# Substitutions in an antibody Fv against a Sushi domain

The target is a Sushi domain of human CUB and sushi domain-containing protein 1.

Target sequence: VACPSIEAQLSEHVIWRLVSGSLNEYGAQVLLSCSPGYYLEGWRLLRCQANGTWNIGDERPSCRV

Starting Fv, with heavy and light chains each numbered sequentially: VH: QITLKESGPTLVKPTQTLTLTCTVSGFSLTDYDVNWIRQPPGKALEWLGVIWELDNKYYNAAFMSRLTITKDNSKNQVVLTMNNMDPVDTATYYCAREDVRYGELKIDYWGQGTLVTVSS VL: DIQMTQSPSSLSASVGDRVTITCKASQDIQDYLAWYQQKPGKAPKLLIYDASDRYTGVPDRFSGSGYGTDFTFTISSLQPEDIATYFCQQPGRTPYTFGQGTKLEIK

Here is the predicted structure of the unmutated complex.
Amino acid sequence: VACPSIEAQLSEHVIWRLVSGSLNEYGAQVLLSCSPGYYLEGWRLLRCQANGTWNIGDERPSCRV
Amino acid sequence: QITLKESGPTLVKPTQTLTLTCTVSGFSLTDYDVNWIRQPPGKALEWLGVIWELDNKYYNAAFMSRLTITKDNSKNQVVLTMNNMDPVDTATYYCAREDVRYGELKIDYWGQGTLVTVSS
Amino acid sequence: DIQMTQSPSSLSASVGDRVTITCKASQDIQDYLAWYQQKPGKAPKLLIYDASDRYTGVPDRFSGSGYGTDFTFTISSLQPEDIATYFCQQPGRTPYTFGQGTKLEIK
């Protein structure tokens, strides 16, 4: 496994969808959104990087009202 | 041939509800996301929201309280409903396909747009 | 919201000229940046995505570059059919936001 499980990286109310590659492997890309009534803070698209981490950056994706 | 076409009323009175229908052809709504985007006269485009191929919806926070996007995959239709219209909502409204496959966030096909005027 | 600021607001150039338009994001958007062409009375057309990748069928004279906050769109040799408004757009964070556009005219 190249990256930690994407579900472990995400907070409540975040919805995700695999859009490229194989889940949790290098090169996998995951599109994010939120449950109805919330809006996403952070990147819409996450990529499993060659170093075995998701490109979450300075701010974890989160859904807020 | 991939097309999207917006239809609905072109004149709406303040406080009324706008309903616009986007009819698509040449692709399946089960395979692509669809956005609603508007352009007030002489101003930048504004993103309103998106409906995913799996029916998840996500709205611009600025419009969230009065905006609904739905779709009917069998009819190739995506519907925008916006409550409590105001003259500042006068704009050309577009629906547009988004292709997110391969992690390439592309809004690649747009409808022709429909001008909606909000006035007394 | 991420503000996208384009420069210039308008420009005139001659056929064959190199044309450069810039787009600045108010915060880091990596390479999540697209460029569109919109001719009068028509829907926008996608030209560039991921800051530098040309969309299918887009002529080689159109190119883009940049990363982070500063982005450049270039037409290497302006053609008469390139009269349009060009605008940038970021899809990397919600809401998607657009530059105000640059109106390009031919002298």
């Amino acid at each position: 496994v190249a990256c930690p499980s994407i579900e472990a990286q995400l907070s409540e109310h975040v919805i995700w969808r695999l859009v490229s590659g194989s889940l949790n492997e290098y090169g996998a890309q995951v599109l994010l959104s939120c449950s109805p009534g919330y809006y996403l803070e952070g990147w819409r698209l996450l990529r499993c990087q060659a170093n075995g981490t998701w490109n979450i950056g300075d701010e974890r994706p989160s859904c807020r009202v | 041939q991939i097309t999207l076409k917006e239809s609905g009323p072109t004149l709406v009175k303040p406080t009324q509800t706008l309903t616009l229908t986007c009819t698509v052809s040449g692709f399946s709504l089960t395979d692509y996301d669809v956005n609603w985007i508007r352009q007030p006269p002489g101003k930048a485009l504004e993103w309103l929201g998106v409906i995913w191929e799996l029916d998840n919806k996500y709205y611009n926070a600025a419009f969230m309280s009065r905006l609904t996007i739905t779709k009917d995959n069998s009819k190739n239709q995506v519907v925008l409903t916006m409550n409590n219209m105001d003259p500042v909502d006068t704009a050309t409204y577009y629906c547009a396909r988004e292709d997110v496959r391969y992690g390439e966030l592309k809004i690649d096909y747009w409808g022709q747009g429909t001008l909606v005027t909000v006035s007394s | 919201d991420i503000q996208m600021t384009q420069s210039p607001s308008s420009l005139s150039a001659s056929v064959g000229d190199r044309v450069t338009i810039t787009c600045k994001a108010s915060q880091d958007i990596q390479d999540y940046l697209a460029w569109y062409q919109q001719k009068p009375g028509k829907a926008p057309k996608l030209l560039i995505y991921d800051a530098s990748d040309r969309y299918t069928g887009v002529p080689d004279r159109f190119s883009g570059s940049g990363y982070g906050t500063d982005f450049t769109f270039t037409i290497s040799s302006l053609q008469p059919e390139d009269i349009a408004t060009y605008f940038c757009q970021q899809p990397g964070r919600t809401p998607y936001t657009f530059g105000q556009g640059t109106k390009l005219e031919i002298k």

Every structure and binding outcome here is predicted by computation, and none has been measured.

## Heavy W52→I + light Q30→S

In the starting design, heavy W52 lies against target R17, L31, L32 and S33, and light Q30 against target W43. With isoleucine and serine in their places, predicted binding is stronger, and this design becomes the current lead. The isoleucine only grazes target S33 and R44, the serine hydrogen-bonds to target N55, and light I2 and I29 settle onto target W43. That repacking may explain the gain, but neither substitution can be credited alone.

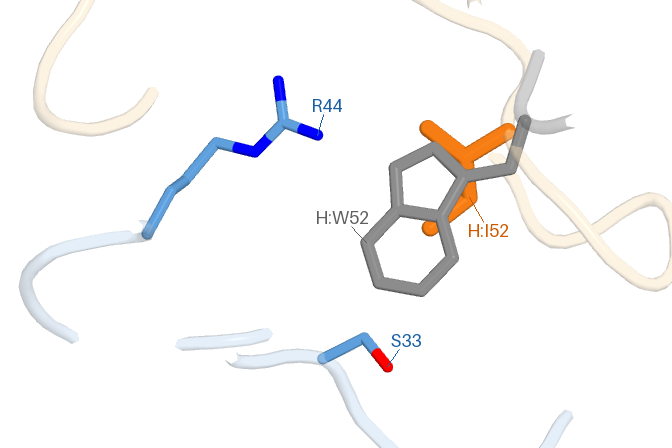
Heavy W52→I near target S33 and R44, with the old side chain gray, the new one orange and target residues blue. Here and below, any dashes link polar atoms that lie close in one sampled model; the text goes by what most predictions agree on, which may be fewer bonds.

## Heavy I52→W + heavy R101→S

Heavy I52 has little contact, and heavy R101 just brushes target V19. Changing both is expected to hurt, so the current lead stays. The tryptophan regains its packing, while heavy D33 switches its salt bridge from target R44 to R17 and heavy M64 leaves target Y39. These mixed changes do not reveal which substitution is costly.

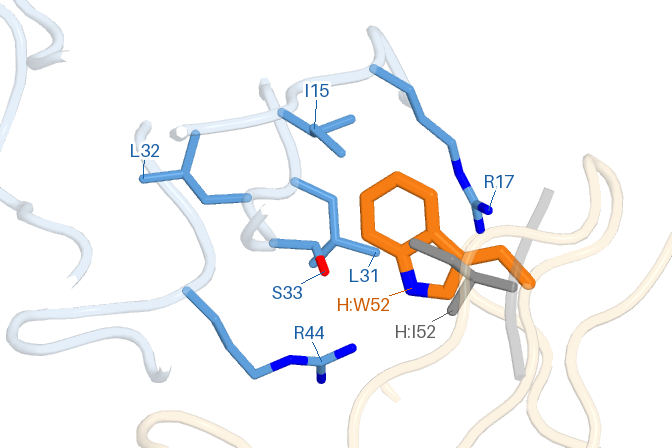
Heavy I52→W among target I15, R17, L31, L32, S33 and R44.

## Light Y96→D

Light Y96 rests against target R44 and hydrogen-bonds to it. Predicted binding is weaker with aspartate. It forms a salt bridge to that arginine, but the pose shifts, heavy D33 trades target R44 for R17, and heavy Y58 leaves target Y39. The rearrangement probably costs more than the new charge pair returns.

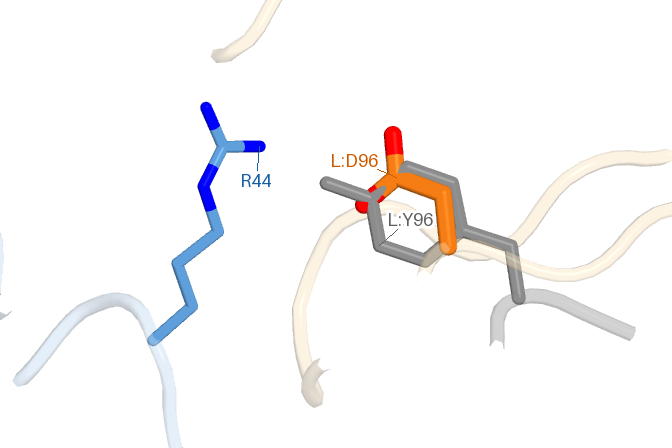
Light Y96→D beside target R44.

## Light S30→Q

Light S30 hydrogen-bonds to target N55. Restoring glutamine leaves predicted binding about the same. The longer side chain keeps the bond and adds packing on that asparagine, perhaps offset by losses such as light I2 leaving target W43.

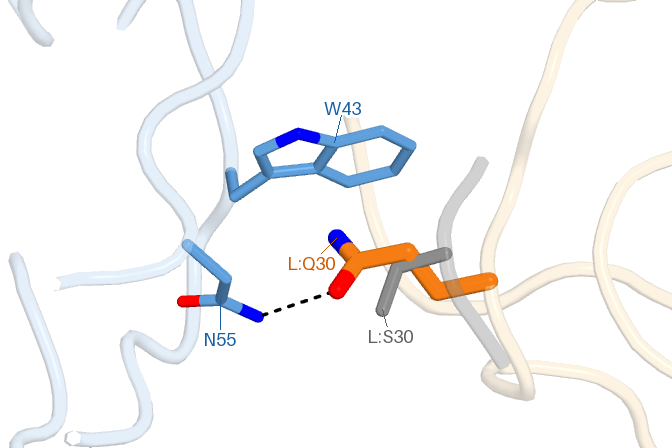
Light S30→Q near target W43 and N55.

## Light Y96→K

Lysine replaces the light-chain tyrosine that holds target R44. The predicted effect is neutral. The lysine finds no stable partner, and target R44 exchanges its salt bridge with heavy E98 for one with heavy E53, suggesting that nearby acids can compensate.

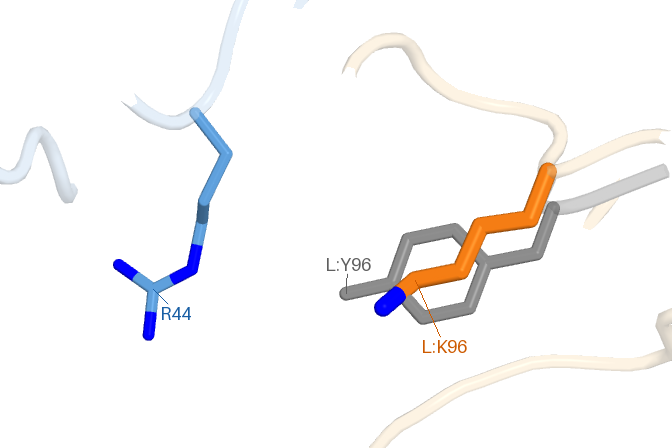
Light Y96→K beside target R44.

## Heavy L54→N + light S30→Q

Heavy L54 has no lasting contact, while light S30 bonds to target N55. This pair neither helps nor hurts in the prediction. The new asparagine skims target C34 and P36, and the glutamine keeps the serine's partner, so the interface seems to gain little.

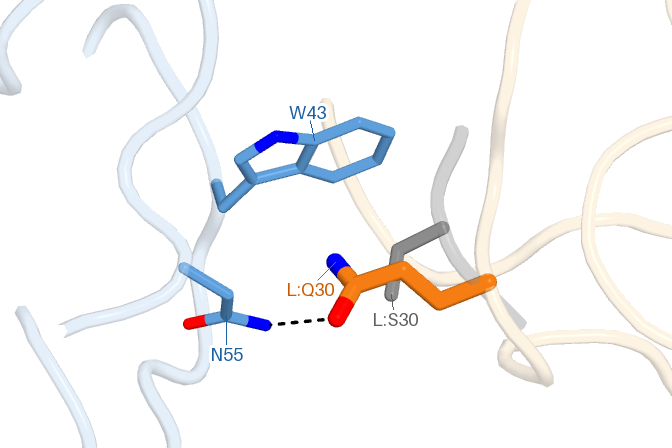
Light S30→Q with target W43 and N55.

## Heavy I52→W + heavy R101→S + light S30→Q + light P91→Q

Of the residues replaced, only light S30 has a firm contact, with target N55; both heavy residues touch lightly, and light P91 has no steady partner. Predicted binding is level with the current lead, which is kept. The tryptophan covers target I15, R17 and L31 to S33, light Q30 reaches target W43 and N55, and light Q91 grazes target R44. Since the heavy pair alone is unfavorable, the light pair appears to offset it.

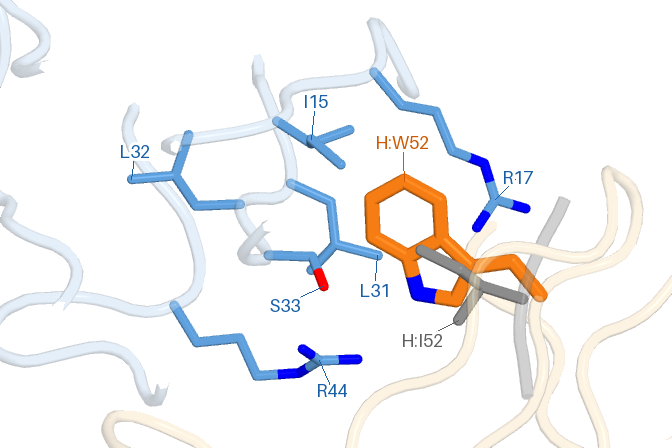
Heavy I52→W against target I15, R17, L31, L32, S33 and R44.

## Light I29→V

Light I29 leans on target W43. Trimming it to valine is expected to hurt. Valine still reaches the ring, but light I2 loses it, and hydrogen bonds from light S30 to target N55 and light Y67 to target Q49 disappear. Isoleucine's extra bulk may help position the loop.

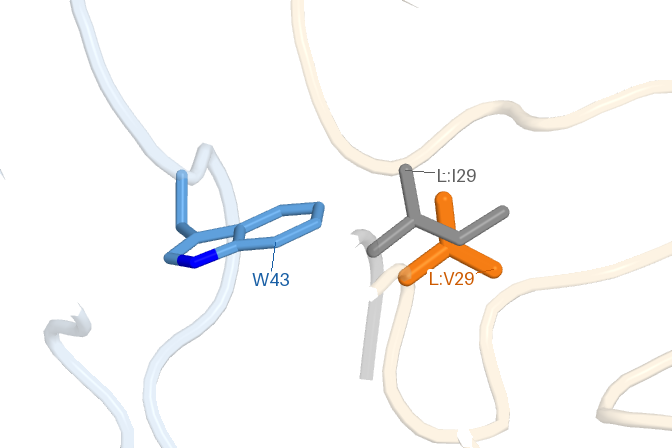
Light I29→V beside target W43.

## Heavy D31→S + heavy I52→W + light S30→Q + light P95→Y

Heavy D31 and light P95 make no steady contact, heavy I52 skims the surface, and light S30 bonds to target N55. Predicted binding is slightly stronger, and all four substitutions pass into the current lead. Heavy W52 now spans target I15 to R17 and L31 to S33, light Q30 returns to target W43, and light Y95 meets target Y39. Heavy D33 pairs with target R17 again. Broader aromatic packing is a plausible cause, though the contributions cannot be separated.

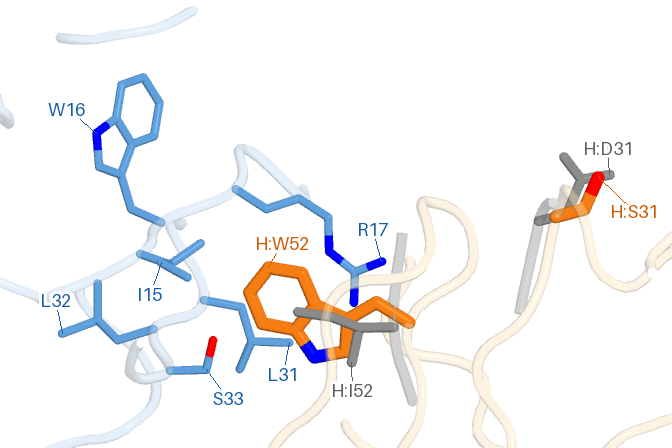
Heavy I52→W and heavy D31→S, with target I15 to R17 and L31 to S33.

## Heavy L105→V + light Q30→I + light R93→L + light T94→Y

Heavy L105 touches target L45, light Q30 and R93 lie against target W43, and light T94 hydrogen-bonds to the backbone of target L40 and G42. With all four replaced, predicted binding is far weaker. No reliable pose emerges, so contacts cannot explain the loss or assign it to one substitution.

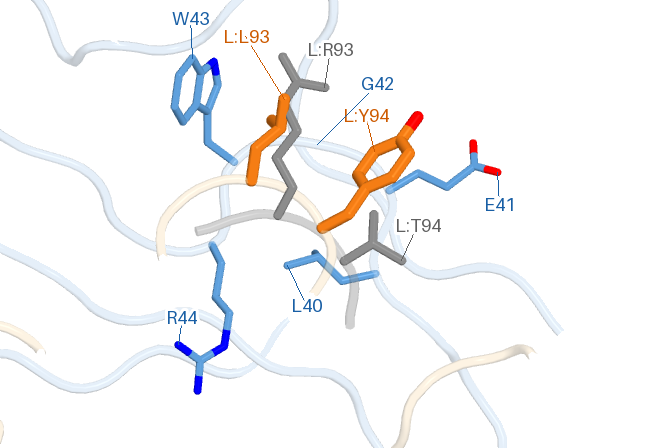
Light T94→Y and light R93→L, with target L40 to R44.

## Heavy N56→Y + heavy V100→L + heavy Y102→D + light Q30→V

Heavy N56 brushes target I15, heavy V100 sits on target V19 and L31, the heavy Y102 backbone bonds to target V19 and Q29, and light Q30 touches target W43. The combination is expected to hurt. The tyrosine gains packing and the new valine retains it, but the leucine makes only glancing contact and the aspartate's backbone bonds to target S20 and Q29. Heavy W52 also loses target I15 and W16. The heavy loops may fit less well, with no single cause isolated.

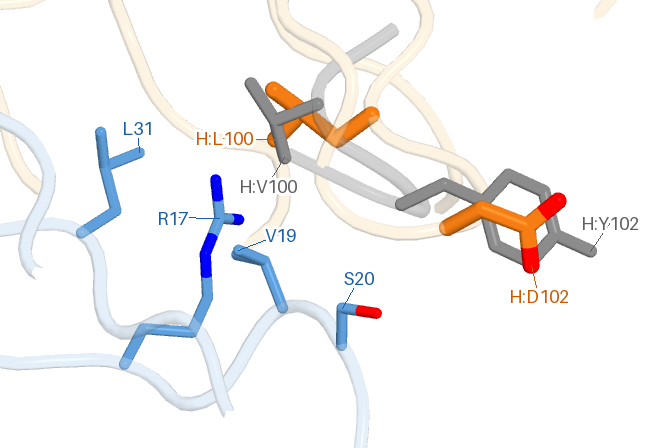
Heavy Y102→D and heavy V100→L near target R17, V19, S20 and L31.

## Light D31→Y

Light D31 forms a salt bridge with target R47. Tyrosine makes no appreciable difference to predicted binding. It packs against and hydrogen-bonds to the same arginine, while heavy L105 and light Y32 give up interactions with target L45, apparently an even trade.

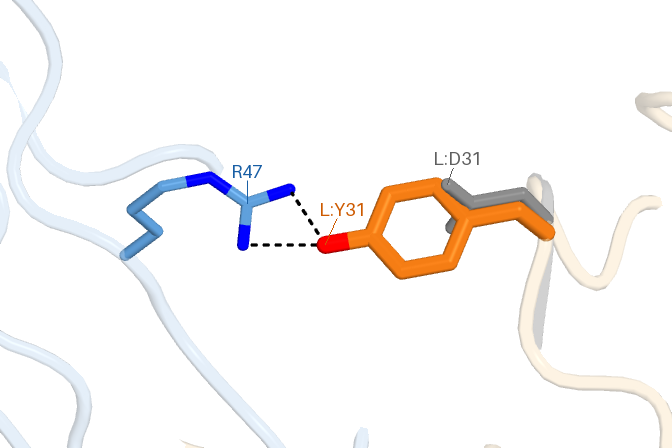
Light D31→Y beside target R47.

## Light Q30→L

Light Q30 rests on target W43. With leucine there, predicted binding is weaker. It contacts both target W43 and N55, yet heavy W52 loses target I15 and W16, and heavy E53 stops packing against target R17. A branched, nonpolar residue here may unsettle the heavy chain's fit.

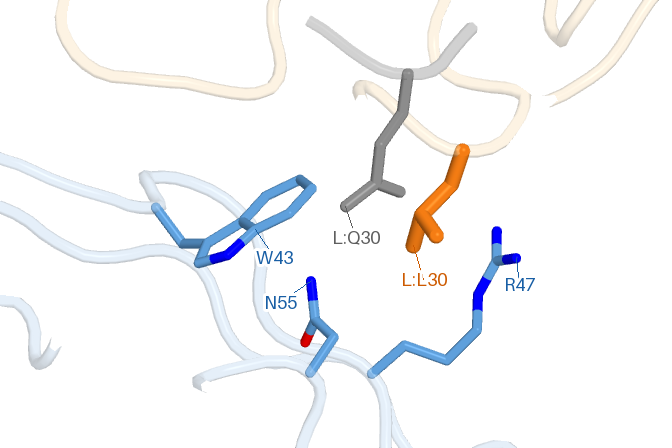
Light Q30→L near target W43, R47 and N55.

## Heavy V100→T + light G92→N

Heavy V100 contacts target V19 and L31, and light G92 shares a backbone hydrogen bond with target R44. Predicted binding holds steady. The asparagine keeps that bond, adds bonds to the backbone of target R44 and L45, and lies against target W43 and L45. Looser packing at heavy positions 100 and 52 may cancel those gains.

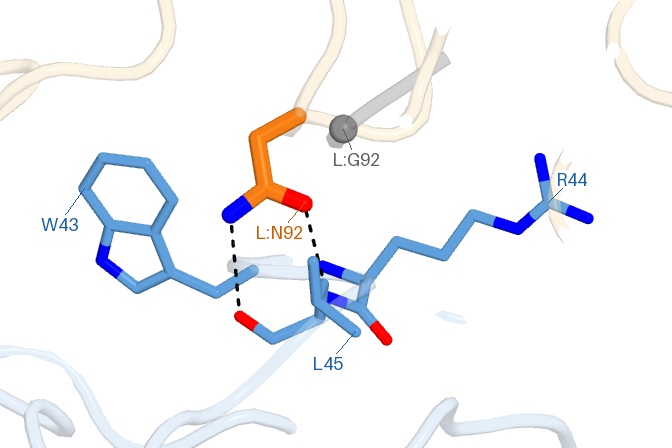
Light G92→N with target W43, R44 and L45.

## Light R93→F + light Y96→E

Light R93 lies along target W43, and light Y96 holds target R44. The design is expected to bind about as well as the current lead. Phenylalanine covers target G42 and W43, while glutamate finds no stable contact. Heavy D33 and E53 pair with target R44, probably making up for the missing tyrosine.

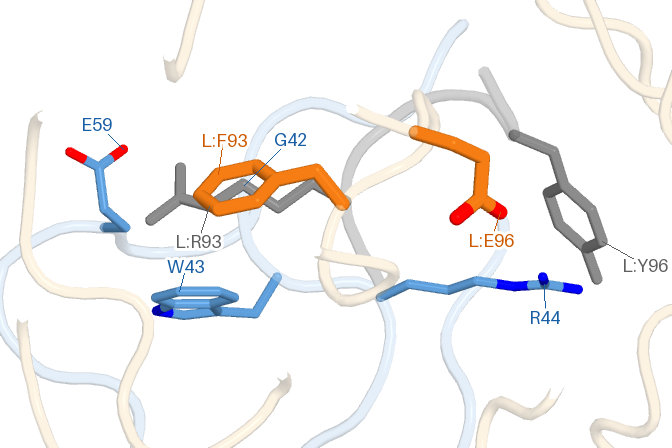
Light R93→F and light Y96→E near target G42, W43, R44 and E59.

## Heavy R101→W

Heavy R101 only grazes target V19. Tryptophan leaves predicted binding essentially unchanged. It packs against that valine, and light D50 gains a salt bridge to target R47; the contacts do not explain why no benefit follows.

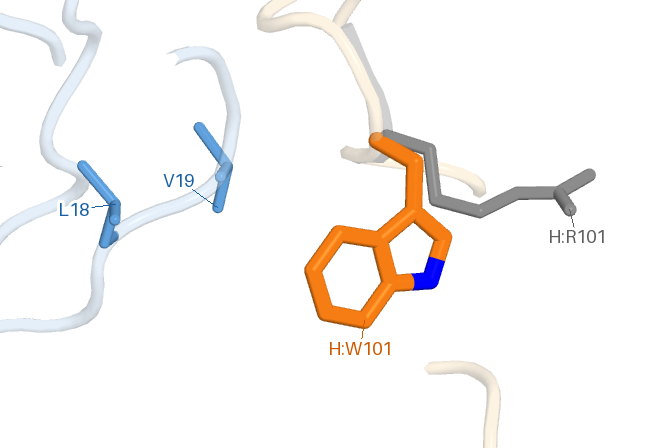
Heavy R101→W beside target L18 and V19.

## Heavy V100→T + light T94→R

Heavy V100 sits on target V19 and L31, and light T94 bonds to the backbone of target L40 and G42. The prediction is a tie, so the current lead stands. The new threonine hydrogen-bonds to target R17, and the arginine swaps the bond to target L40 for a salt bridge with target E41. Reduced packing by heavy W52 and Y58 may balance these polar gains.

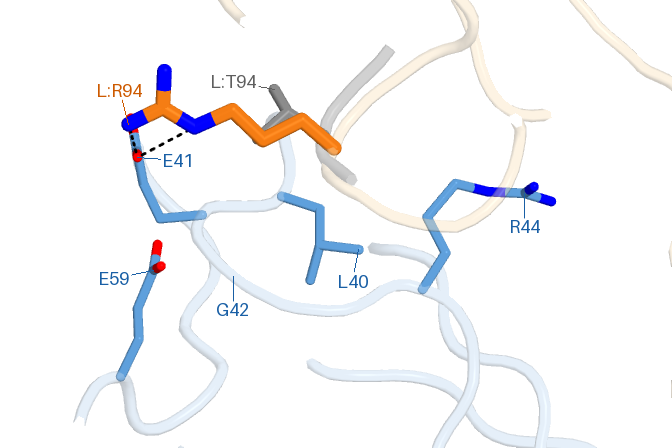
Light T94→R with target L40, E41, G42, R44 and E59.

## Light Y32→W

Light Y32 nestles among target W43, L45 and R47 and hydrogen-bonds to the leucine's backbone. Enlarging it to tryptophan is expected to hurt. The ring keeps those neighbors and reaches target N55, but the backbone bond goes and heavy W52 loses target I15 and W16. Tyrosine's size and hydroxyl likely suit this site better.

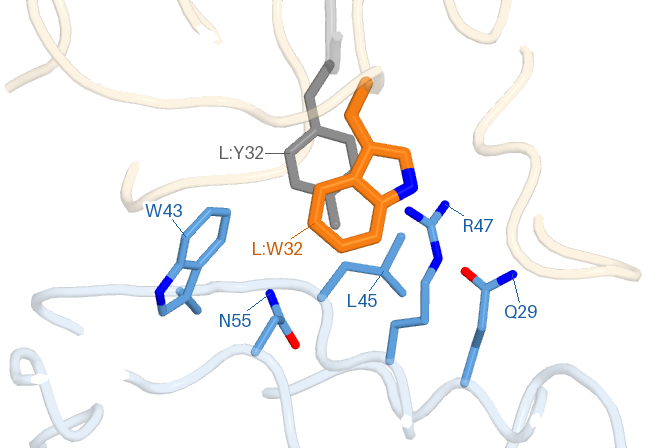
Light Y32→W among target Q29, W43, L45, R47 and N55.

## Light P91→Q

Light P91 hydrogen-bonds through its backbone to target R44. Predicted binding is stronger with glutamine, and this design becomes the current lead. The new residue merely brushes that arginine, but light Y32 gains a hydrogen bond to target R47. The benefit is probably indirect, perhaps because removing proline lets the loop and its neighbors settle.

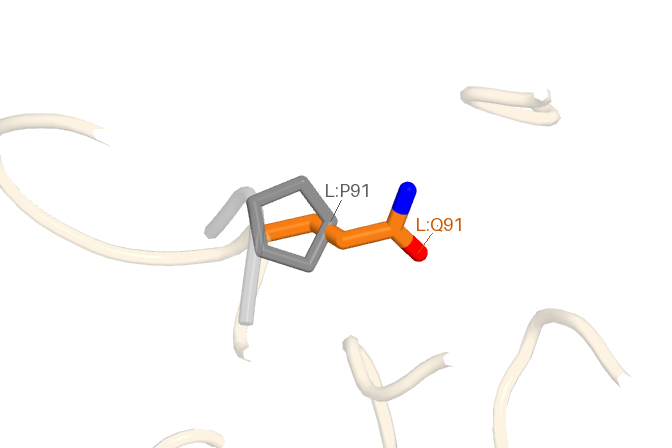
Light P91→Q, with no target residue close enough to be drawn.

## The resulting design and what the predictions favor

That last design is the best overall: VH: QITLKESGPTLVKPTQTLTLTCTVSGFSLTSYDVNWIRQPPGKALEWLGVIWELDNKYYNAAFMSRLTITKDNSKNQVVLTMNNMDPVDTATYYCAREDVRYGELKIDYWGQGTLVTVSS VL: DIQMTQSPSSLSASVGDRVTITCKASQDIQDYLAWYQQKPGKAPKLLIYDASDRYTGVPDRFSGSGYGTDFTFTISSLQPEDIATYFCQQQGRTYYTFGQGTKLEIK

It differs from the start by heavy D31→S + light P91→Q + light P95→Y, and its predicted binding is far stronger. Of these, only light P91→Q is tested alone.

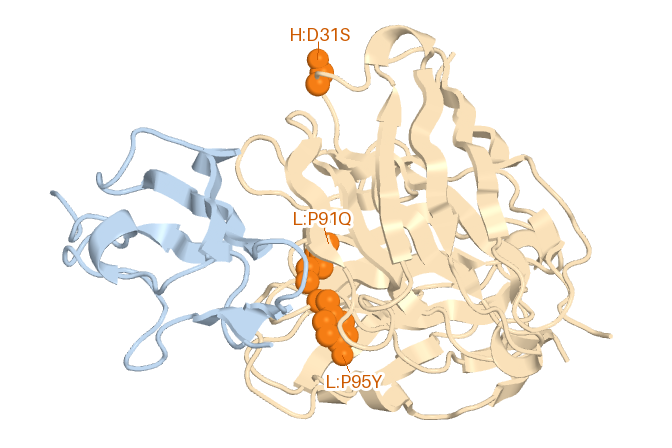
The whole final complex, with the target pale blue, the binder pale orange and side chains that differ from the start as orange spheres.

On the target's strands, the predictions favor broad packing bordered by acids. In the best design, heavy W52 covers target I15 to R17 and L31 to S33, though isoleucine serves in an earlier lead, and heavy D33 and E53 pair with target R17. Aliphatic heavy V100 and L105 cover target V19, L31 and L45, while heavy Y58, A61 and M64 gather around target Y39. Backbone hydrogen bonds from heavy Y102, light G92 and light T94 appear to hold the loops in register.

Around target W43 to R47, the predictions favor isoleucine at light 29, a polar glutamine or serine at light 30, tyrosine at light 32 and glutamine over proline at light 91. Light 31 and heavy 101 accept aromatics without predicted gain, and light 96 tolerates losing its tyrosine in some designs.

They disfavor aspartate at light 96, valine at light 29, tryptophan at light 32, leucine and possibly other branched nonpolar residues at light 30, and the joint replacement tried at heavy 105 and light 30, 93 and 94. A new local contact is seldom expected to help when it loosens the fit elsewhere.